Supplementary Note: Sequential redesign of a 75-residue minibinder against an actinomycete OST-HTH/LOTUS domain protein

The target was an OST-HTH/LOTUS domain-containing protein from Actinomycetes, and the sequence used may represent one domain of it. LOTUS domains are best known from proteins associated with RNA. All structures and outcomes below were computed, not measured, so experiments could disagree with them, and whether any of these designs really binds is unknown.

Target sequence: MGITEKPDPRRSAAELKQDTGLVTLLRSAVDATSDEDGWAPLAAVGNIILKRRPDFDARNYGYPKLSGLIEATTLFQVDRCSVGAGKPAVVYVLDDRQRTEPGLRAGQ

Starting binder sequence: PGPAEVRAALLRIMRDMEPVFRGPPAEAERRLERALERAGISARDYERVKDDVRDYMNPPQYETFDAVIARMRAR

In silico complex, binder last:
């Protein structure tokens, strides 16, 4: 009884990556909201997207949630951090081009 | 209103009220309640779509929505 019983026309990873307007929108929103390590709070990313494209909705791409759309592109890492009992997790997003390998030192 | 209309209205409210959610919680609650009433969004309408729109909410926004919706349910 999954969420895909009567699927909307979901775009595949390849189709999403070919939509250069979407990719630019997502990447620029993450860049505008990321910290020094490249991680951006998803809520901040979403707010930038809505300001730039007021008609934006992840459902237009076949995904009910913004995090699901972002994961489906395969261009980002998504991390879900617990923030307290009974509260929804806070979601962070990292552009995979910004990923830092373990062991890097300050000053690099 | 239908689920799609509720979803669109909630996204507009979150976009338009973003600075207010960073301010005093009581003011954010008052403004959110008025925005929901003007849009004709009931507590039931919100419950139908909340899981889908929570990706746009940071913890203060989530808490403000929960408080207002709880009050609307009690009416």
């Amino acid at each position: 009884m999954g969420i895909t019983e009567k699927p909307d026309p979901r775009r595949s990873a390849a189709e999403l990556k070919q939509d250069t307007g979407l990719v630019t929108l997502l990447r620029s929103a993450v860049d505008a909201t990321s910290d020094e390590d490249g991680w951006a709070p998803l809520a901040a990313v979403g707010n930038i997207i809505l300001k730039r494209r007021p008609d934006f909705d992840a459902r237009n791409y076949g995904y009910p949630k913004l995090s699901g759309l972002i994961e489906a592109t395969t261009l980002f890492q998504v991390d879900r951090c617990s923030v307290g009992a009974g509260k929804p997790a806070v979601v962070y997003v990292l552009d995979d081009r910004q990923r830092t390998e373990p062991g890097l030192r300050a000053g690099q | 209103p239908g689920p799609a209309e509720v979803r669109a209205a909630l996204l507009r409210i979150m976009r338009d009220m973003e600075p207010v959610f960073r301010g005093p919680p009581a003011e954010a609650e008052r403004r959110l309640e008025r925005a929901l009433e003007r849009a004709g969004i009931s507590a039931r309408d919100y419950e139908r779509v909340k899981d889908d729109v929570r990706d746009y909410m940071n913890p203060p926004q989530y808490e403000t929505f929960d408080a207002v919706i709880a009050r609307m349910r009690a009416r």

The target site combined a greasy helical surface (Leu42, Ala43, Gly46, Leu50, Leu66) with polar and charged neighbours (Asn47, Lys51, Asp57, Arg59, Lys65, Ser67) and a loop containing Pro88. In the starting model, helix 1 of the binder placed Arg7, Leu11, Arg15 and Glu18 along this site. Helix 3 supplied Asp52, Asp55 and Tyr56, and helix 4 supplied Tyr62. Each round applied one or more swaps to the reference, the best design so far. A variant became the new reference only if it was predicted to bind better.

Round 1. The swap was D55G, on helix 3. With it made in this binder, binding to the target was predicted to go down by a large margin. Asp55 had packed against the target's Leu42 and Leu66, and its side chain had hydrogen-bonded to Ser67 and to the backbone of Leu66 and Ser67. The model found no reliable placement for the glycine variant. Glycine has no side chain to make such contacts, which probably accounts for the loss.

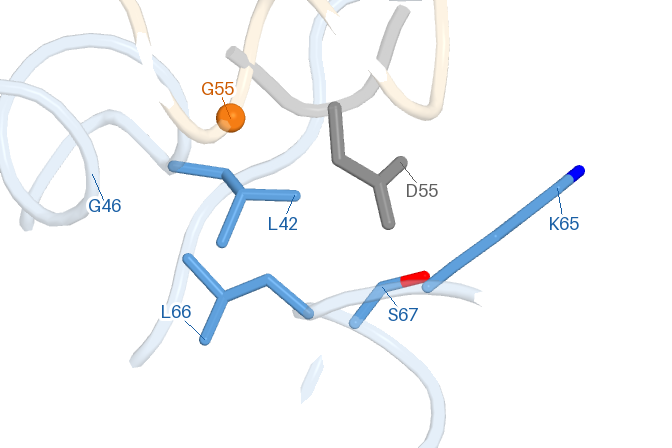
Close-up of D55G, with the old side chain in gray, the new one in orange, and the target's Leu42, Gly46, Lys65, Leu66 and Ser67 in blue. Each close-up shows one of several predicted models, with close polar atoms joined by dashes; the text counts only contacts that most of the models share.

Round 2. R15Y was tried on helix 1; binding to the target dropped sharply, per the model. Arg15 had lain against the target's Leu50, Lys51 and Pro54. With tyrosine, the predicted complex was no longer well defined, so no replacement contacts could be read. Tyrosine is aromatic and lacks arginine's charge, but the old contacts alone do not show which difference mattered.

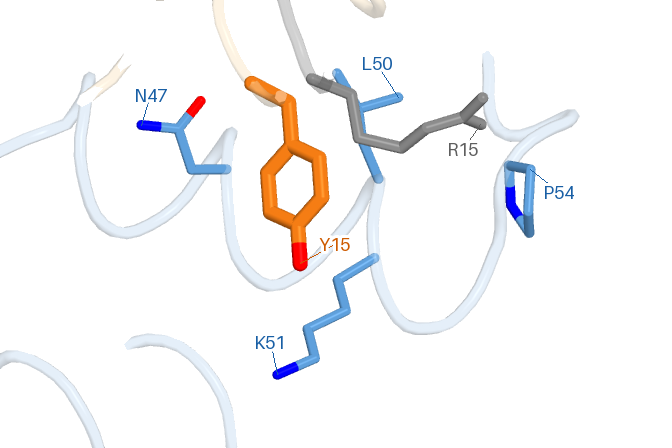
Close-up of R15Y with the target's Asn47, Leu50, Lys51 and Pro54.

Round 3. The swaps were R7K + M57Y, on helix 1 and in a loop. Per the model, binding after them, relative to the reference, moved downward. Arg7 had packed on the target's Asp57, formed a salt bridge with it and hydrogen-bonded to the backbone of Pro64, despite sitting near the like-charged Arg59. Lys7 kept only the salt bridge. Residue 57 made slight contact with Ala43 before and after. The binder's Tyr56 gained a backbone hydrogen bond to Asn47, while Leu11 lost packing on Leu50 and Arg15 lost packing on Leu50 and Lys51. The lost contacts fit the decline, but the two swaps were not separated.

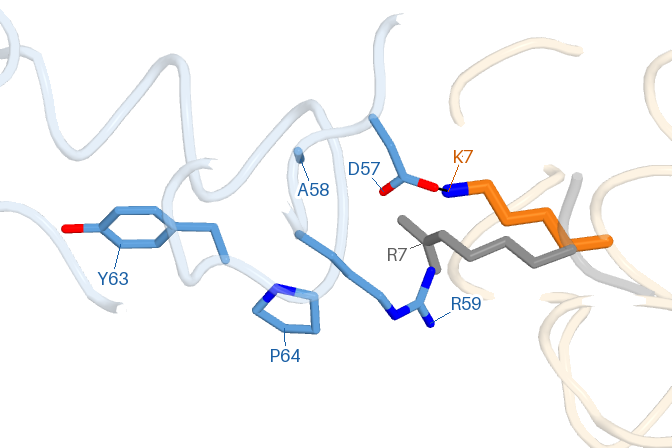
Close-up of R7K with the target's Asp57, Ala58, Arg59, Tyr63 and Pro64.

Round 4. With R7Q + R54I made in this binder, binding to the target was predicted to go down by a large margin. Arg7 held the same contacts with Asp57 and Pro64 as before, while Arg54, on helix 3, only grazed Pro88. No dependable arrangement was predicted for the double variant. Glutamine is uncharged and could not restore the salt bridge to Asp57, a plausible contributor, though the pair was tested together.

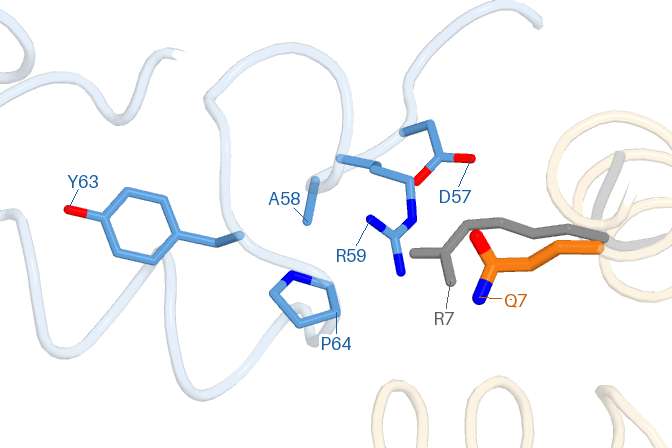
Close-up of R7Q, laid onto the earlier design's pose, with the target's Asp57, Ala58, Arg59, Tyr63 and Pro64.

Round 5. D55N was tried; binding to the target fell steeply, per the model. Asparagine is close to aspartate in size and remains polar, but it is neutral. The model nevertheless lost confidence in how the binder sat. Since so little else changed, the negative charge of Asp55 was probably important beside Leu66 and Ser67.

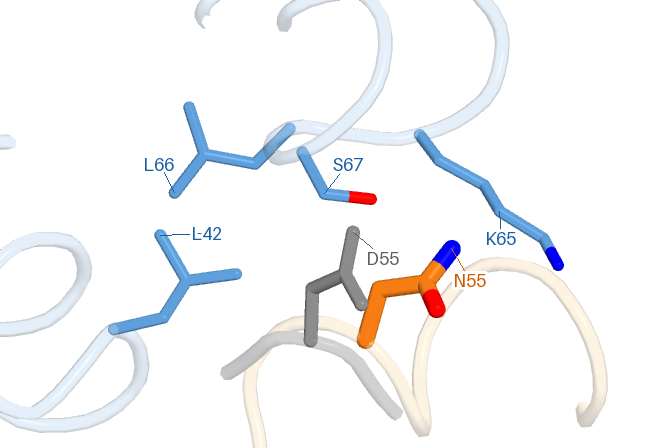
Close-up of D55N, laid onto the earlier design's pose, with the target's Leu42, Lys65, Leu66 and Ser67.

Round 6. The swap was Y62A, on helix 4. Per the model, binding after it, relative to the reference, moved downward. Tyr62 had packed on the target's Pro88; Ala62 made no lasting contact with the target. Arg7 also lost its hydrogen bond to the backbone of Pro64. Alanine is probably too small to replace the tyrosine ring against the proline.

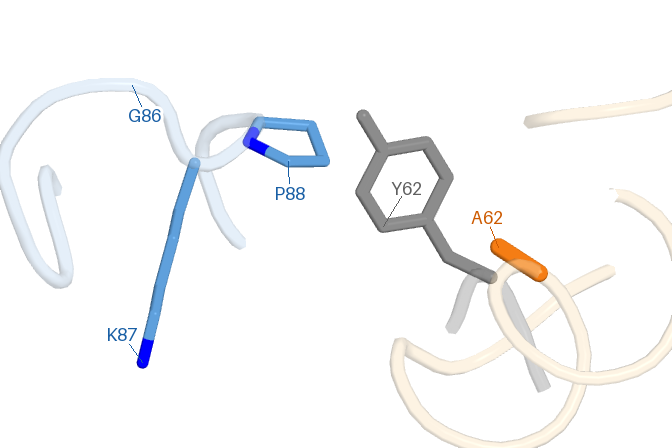
Close-up of Y62A with the target's Gly86, Lys87 and Pro88.

Round 7. With D51Q made on helix 3, binding to the target was predicted to go down. Residue 51 had only marginal contact with the target's Lys65, and this was equally true of the glutamine. Elsewhere, Arg7 lost its packing on Asp57 and its hydrogen bond to the backbone of Pro64. Removing a negative charge near a lysine may have cost something, although the direct contacts barely changed.

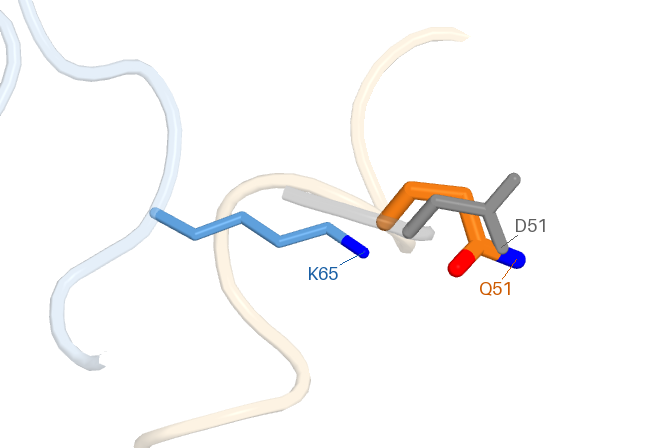
Close-up of D51Q with the target's Lys65.

Round 8. R7T was tried; binding to the target dropped, per the model. The salt bridge and packing on Asp57 and the hydrogen bond to the backbone of Pro64 all disappeared, leaving Thr7 in faint contact with Asp57 and Arg59. Threonine is short and uncharged, which probably explains why it could not stand in for arginine.

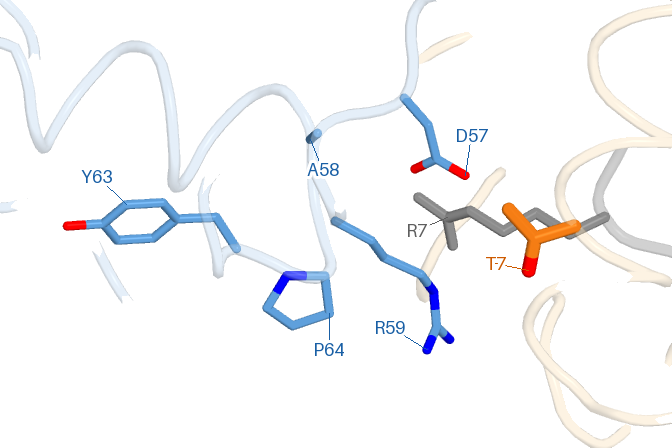
Close-up of R7T with the target's Asp57, Ala58, Arg59, Tyr63 and Pro64.

Round 9. The swaps were L11K + E63D, on helices 1 and 4. Per the model, binding after them, relative to the reference, moved upward, and both were carried forward. Leu11 had packed on the target's Leu50 and Asp57; Lys11 still packed on Leu50 and added a salt bridge with Asp57. Glu63 had made no stable contact, whereas Asp63 formed a salt bridge with Lys87. These gains came despite lost packing by Arg7 on Asp57 and by Glu18 on Asn47, and the loss of Arg7's hydrogen bond to Pro64. Two new pairings of opposite charge probably helped, but their shares cannot be divided.

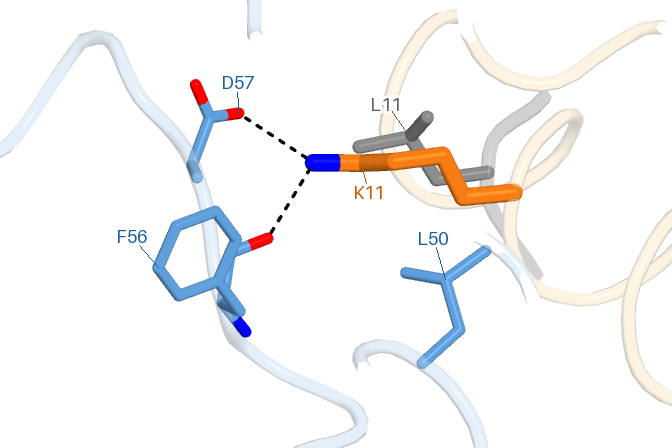
Close-up of L11K with the target's Leu50, Phe56 and Asp57.

Round 10. With D55N + Y56T made in the new reference, binding to the target was predicted to go down by a large margin. Asp55 still hydrogen-bonded to Leu66 and Ser67, and Tyr56 packed on Gly46, Leu50 and Leu66. The double variant gave no trustworthy pose. It combined the loss of a charge with the loss of an aromatic ring, and D55N had already fared badly alone, so the effect of Y56T remained unclear.

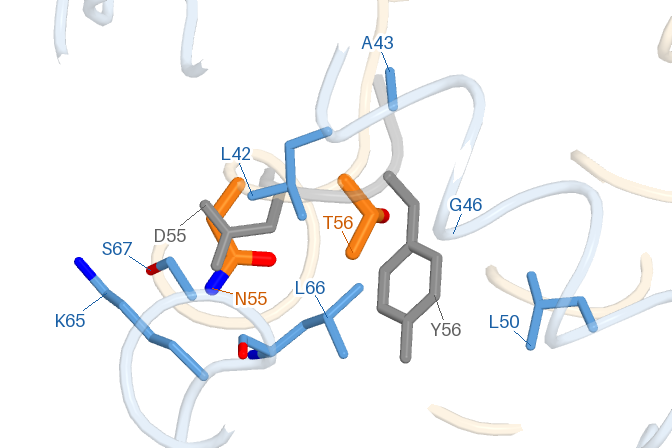
Close-up of D55N + Y56T, laid onto the earlier design's pose, with the target's Leu42, Ala43, Gly46, Leu50, Lys65, Leu66 and Ser67.

Round 11. R54I was tried alone; binding to the target rose, per the model, and Ile54 joined the reference. Arg54 had packed on the target's Pro88, and Ile54 did the same. A greasy side chain probably suits a proline better than a charged one does. The same swap had been part of the failed pair in round 4, but there it accompanied R7Q and an earlier reference.

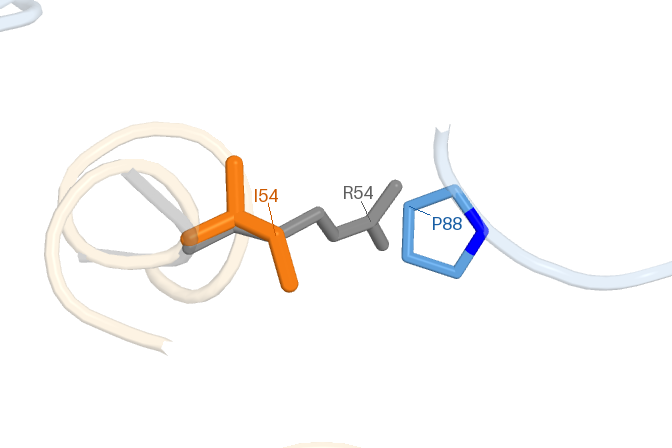
Close-up of R54I with the target's Pro88.

Round 12. The swaps were D52E + M57K, on helix 3 and in the adjoining loop. Per the model, binding after them, relative to the reference, moved far downward. Asp52 had formed a salt bridge with the target's Arg59, and Met57 had touched Ala43 only lightly. The variant's position on the target could not be assigned with confidence. Glutamate keeps the charge of aspartate, so charge loss at 52 cannot be the reason, and the contacts do not say which swap did the harm.

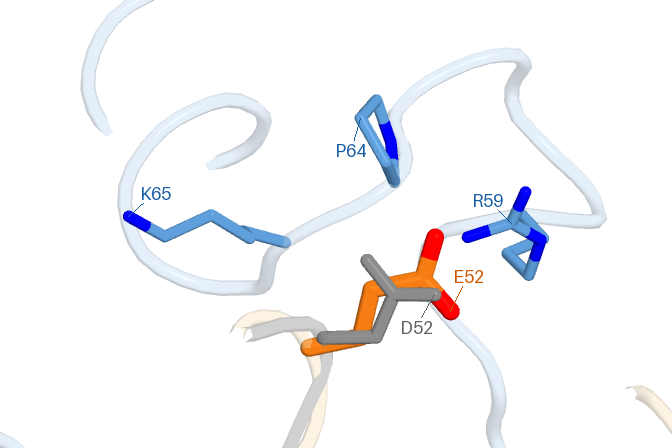
Close-up of D52E, laid onto the earlier design's pose, with the target's Arg59, Pro64 and Lys65.

Round 13. With E18P + D52L made in this binder, binding to the target was predicted to go down by a large margin. Glu18 had packed on the target's Asn47, and Asp52 had paired with Arg59. The model offered no secure placement for the variant. Leucine cannot form a salt bridge with Arg59, and proline tends to disrupt helices; either could have contributed.

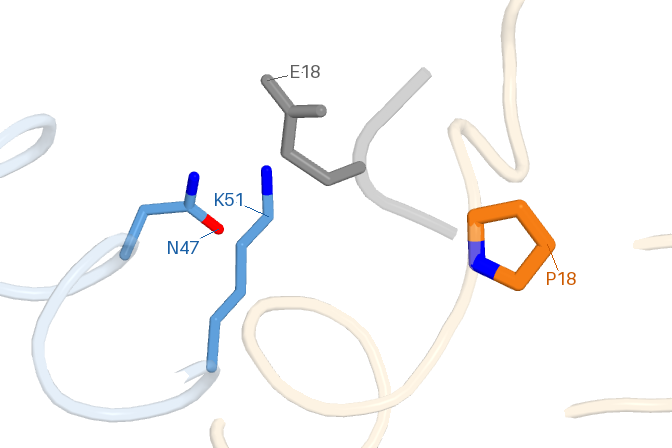
Close-up of E18P, laid onto the earlier design's pose, with the target's Asn47 and Lys51.

Round 14. E18S was tried alone; binding to the target dropped, per the model. Glu18's packing on Asn47 shrank to a glancing contact from Ser18, and Asp55 lost its packing on Lys65. Serine's smaller size probably explains the weaker contact at Asn47.

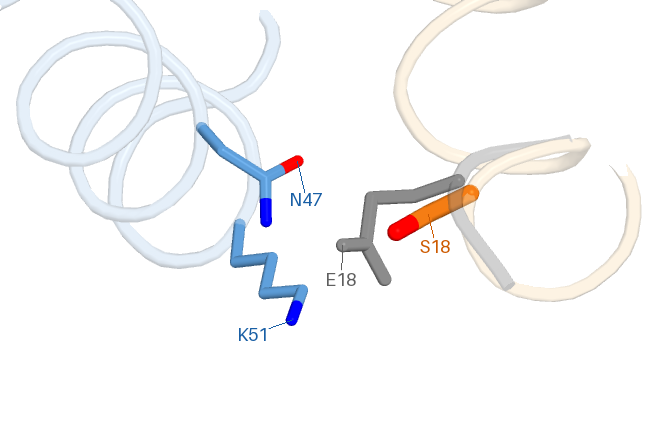
Close-up of E18S with the target's Asn47 and Lys51.

Round 15. The swap was R15M. Per the model, binding after it, relative to the reference, moved downward. Met15 packed on the target's Leu50 and Lys51, just as Arg15 had. The contacts therefore do not explain the result. Methionine and the tyrosine of round 2 both lack arginine's positive charge, but no charge pairing was seen at this position.

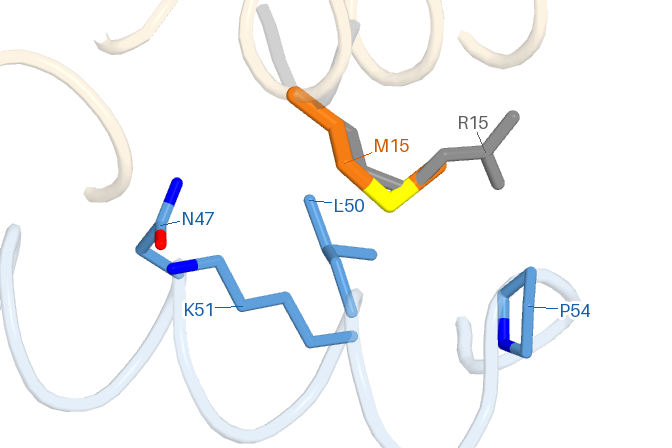
Close-up of R15M with the target's Asn47, Leu50, Lys51 and Pro54.

Round 16. With E18F + D52K made in this binder, binding to the target was predicted to go down by a large margin. The packing of Glu18 on Asn47 and the salt bridge from Asp52 to Arg59 were both at stake, and no credible pose emerged. Lysine at 52 would place a positive charge where a negative one had faced Arg59, a likely problem, though the effect of phenylalanine was not separated from it.

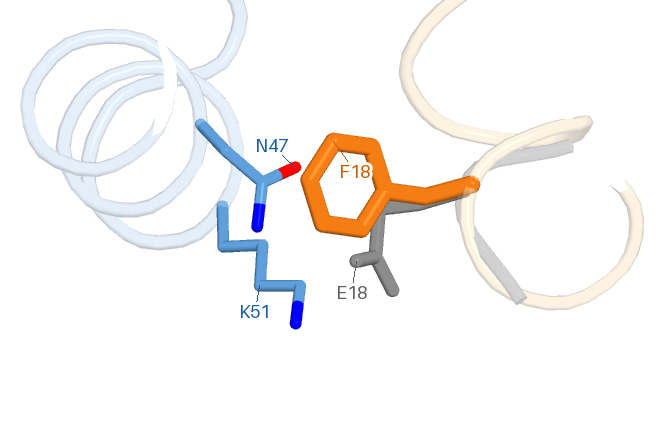
Close-up of E18F, laid onto the earlier design's pose, with the target's Asn47 and Lys51.

Round 17. K11R + Y56R were tried; binding to the target fell steeply, per the model. Lys11 had packed on Leu50 and paired with Asp57, while Tyr56 had packed on Gly46, Leu50 and Leu66. The predicted binding arrangement became unreliable. Arginine keeps the positive charge at 11, whereas at 56 it replaces an aromatic ring with a charge beside two leucines. The latter seems the likelier fault, but the test did not isolate it.

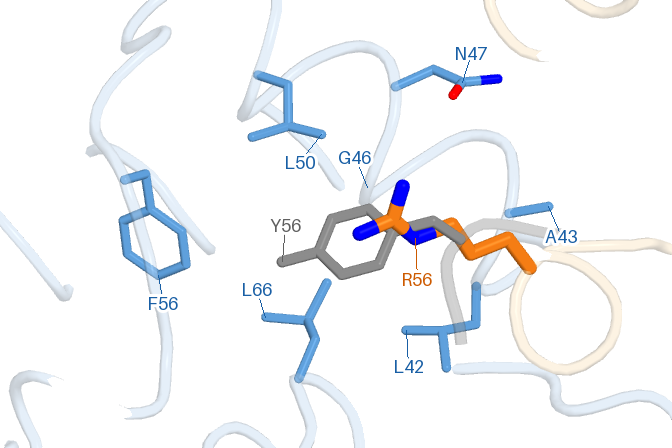
Close-up of Y56R with the target's Leu42, Ala43, Gly46, Asn47, Leu50, Phe56 and Leu66.

Round 18. The swaps were N58S + D66E, in a loop and on helix 4. Per the model, binding after them, relative to the reference, moved upward, and both were carried forward. Residue 58 brushed the target's Ala43 before and after, and residue 66 made no steady contact in either form. The contacts do not explain the gain, nor can it be assigned to one swap.

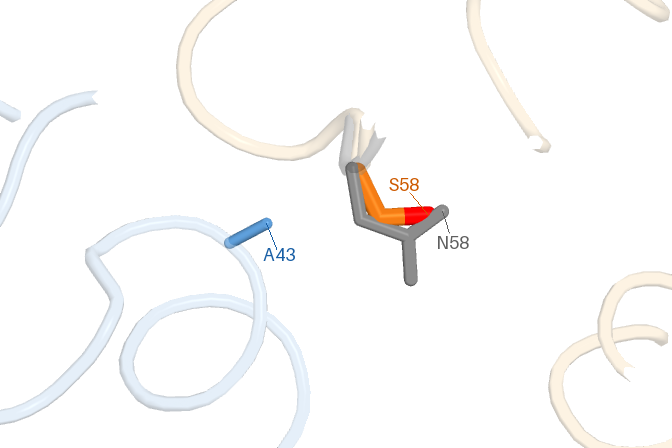
Close-up of N58S with the target's Ala43.

Round 19. With R7E + D52E made in this binder, binding to the target was predicted to go down by a large margin. By this stage Arg7 packed on Arg59 despite their like charges. Glu7 instead formed a salt bridge with Arg59 but came close to the like-charged Asp57. Glu52 kept the salt bridge to Arg59 and added packing on Pro64; Asp51 gained a backbone hydrogen bond to Lys65, and Asp55 lost its packing there. Repulsion between Glu7 and Asp57 may have contributed, but the contacts do not account for so large a fall.

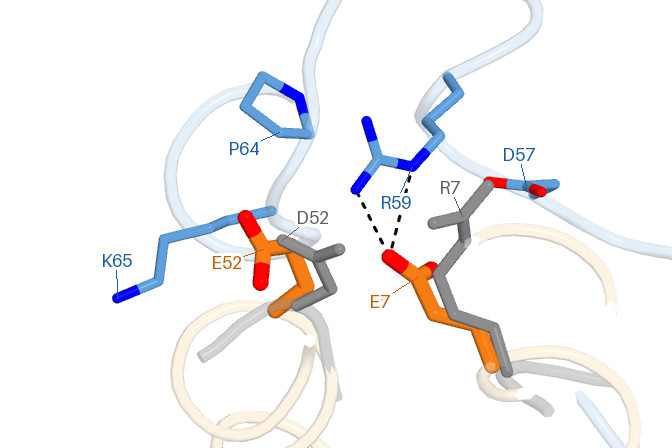
Close-up of R7E + D52E with the target's Asp57, Arg59, Pro64 and Lys65.

The best design overall was therefore the reference set in round 18, carrying L11K, E63D, R54I, N58S and D66E. It was predicted to bind far better than the starting design, with a confidently modelled interface.

Final binder sequence: PGPAEVRAALKRIMRDMEPVFRGPPAEAERRLERALERAGISARDYERVKDDVIDYMSPPQYDTFEAVIARMRAR

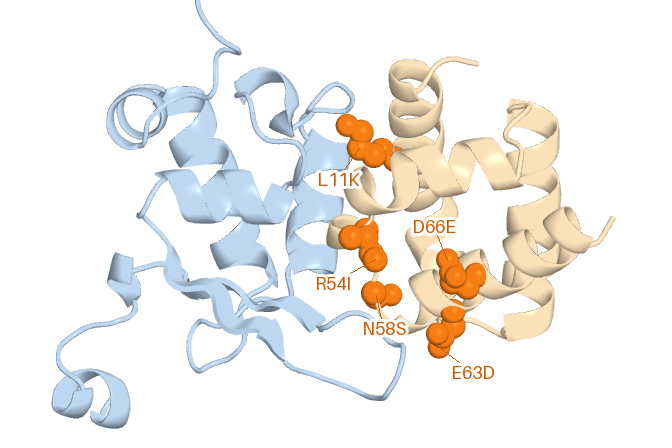
The whole final complex, with the target in pale blue, the binder in pale orange, and the side chains that differ from the start as orange spheres.

Taken together, the predictions favored a binder that matched each part of this site with a distinct kind of side chain. The clearest requirement was aspartate at 55, facing Leu66 and Ser67: glycine and the neutral asparagine each failed badly alone. Arginine was favored at 7, near Asp57 and Arg59, over lysine, glutamine, threonine and glutamate, although only threonine was tested alone. Arginine was also favored at 15 over tyrosine and methionine, for reasons the contacts leave open.

Around the rim, the predictions favored an aromatic side chain at 62 and a greasy one at 54, both against Pro88. They also supported lysine at 11, which reached Leu50 and Asp57, together with aspartate at 63 opposite Lys87, though these two were tested only as a pair. Glutamate at 18 was preferred to serine beside Asn47, and aspartate at 51 to glutamine near Lys65.

Tyrosine at 56, against Gly46, Leu50 and Leu66, and aspartate at 52, paired with Arg59, are best kept, but more tentatively, because every swap there came with another. What the predictions advise against is neutralizing Asp55, trimming Tyr62 to a small side chain, or replacing Arg7 or Arg15. They also caution that keeping a contact, or a charge, does not guarantee that predicted binding will hold.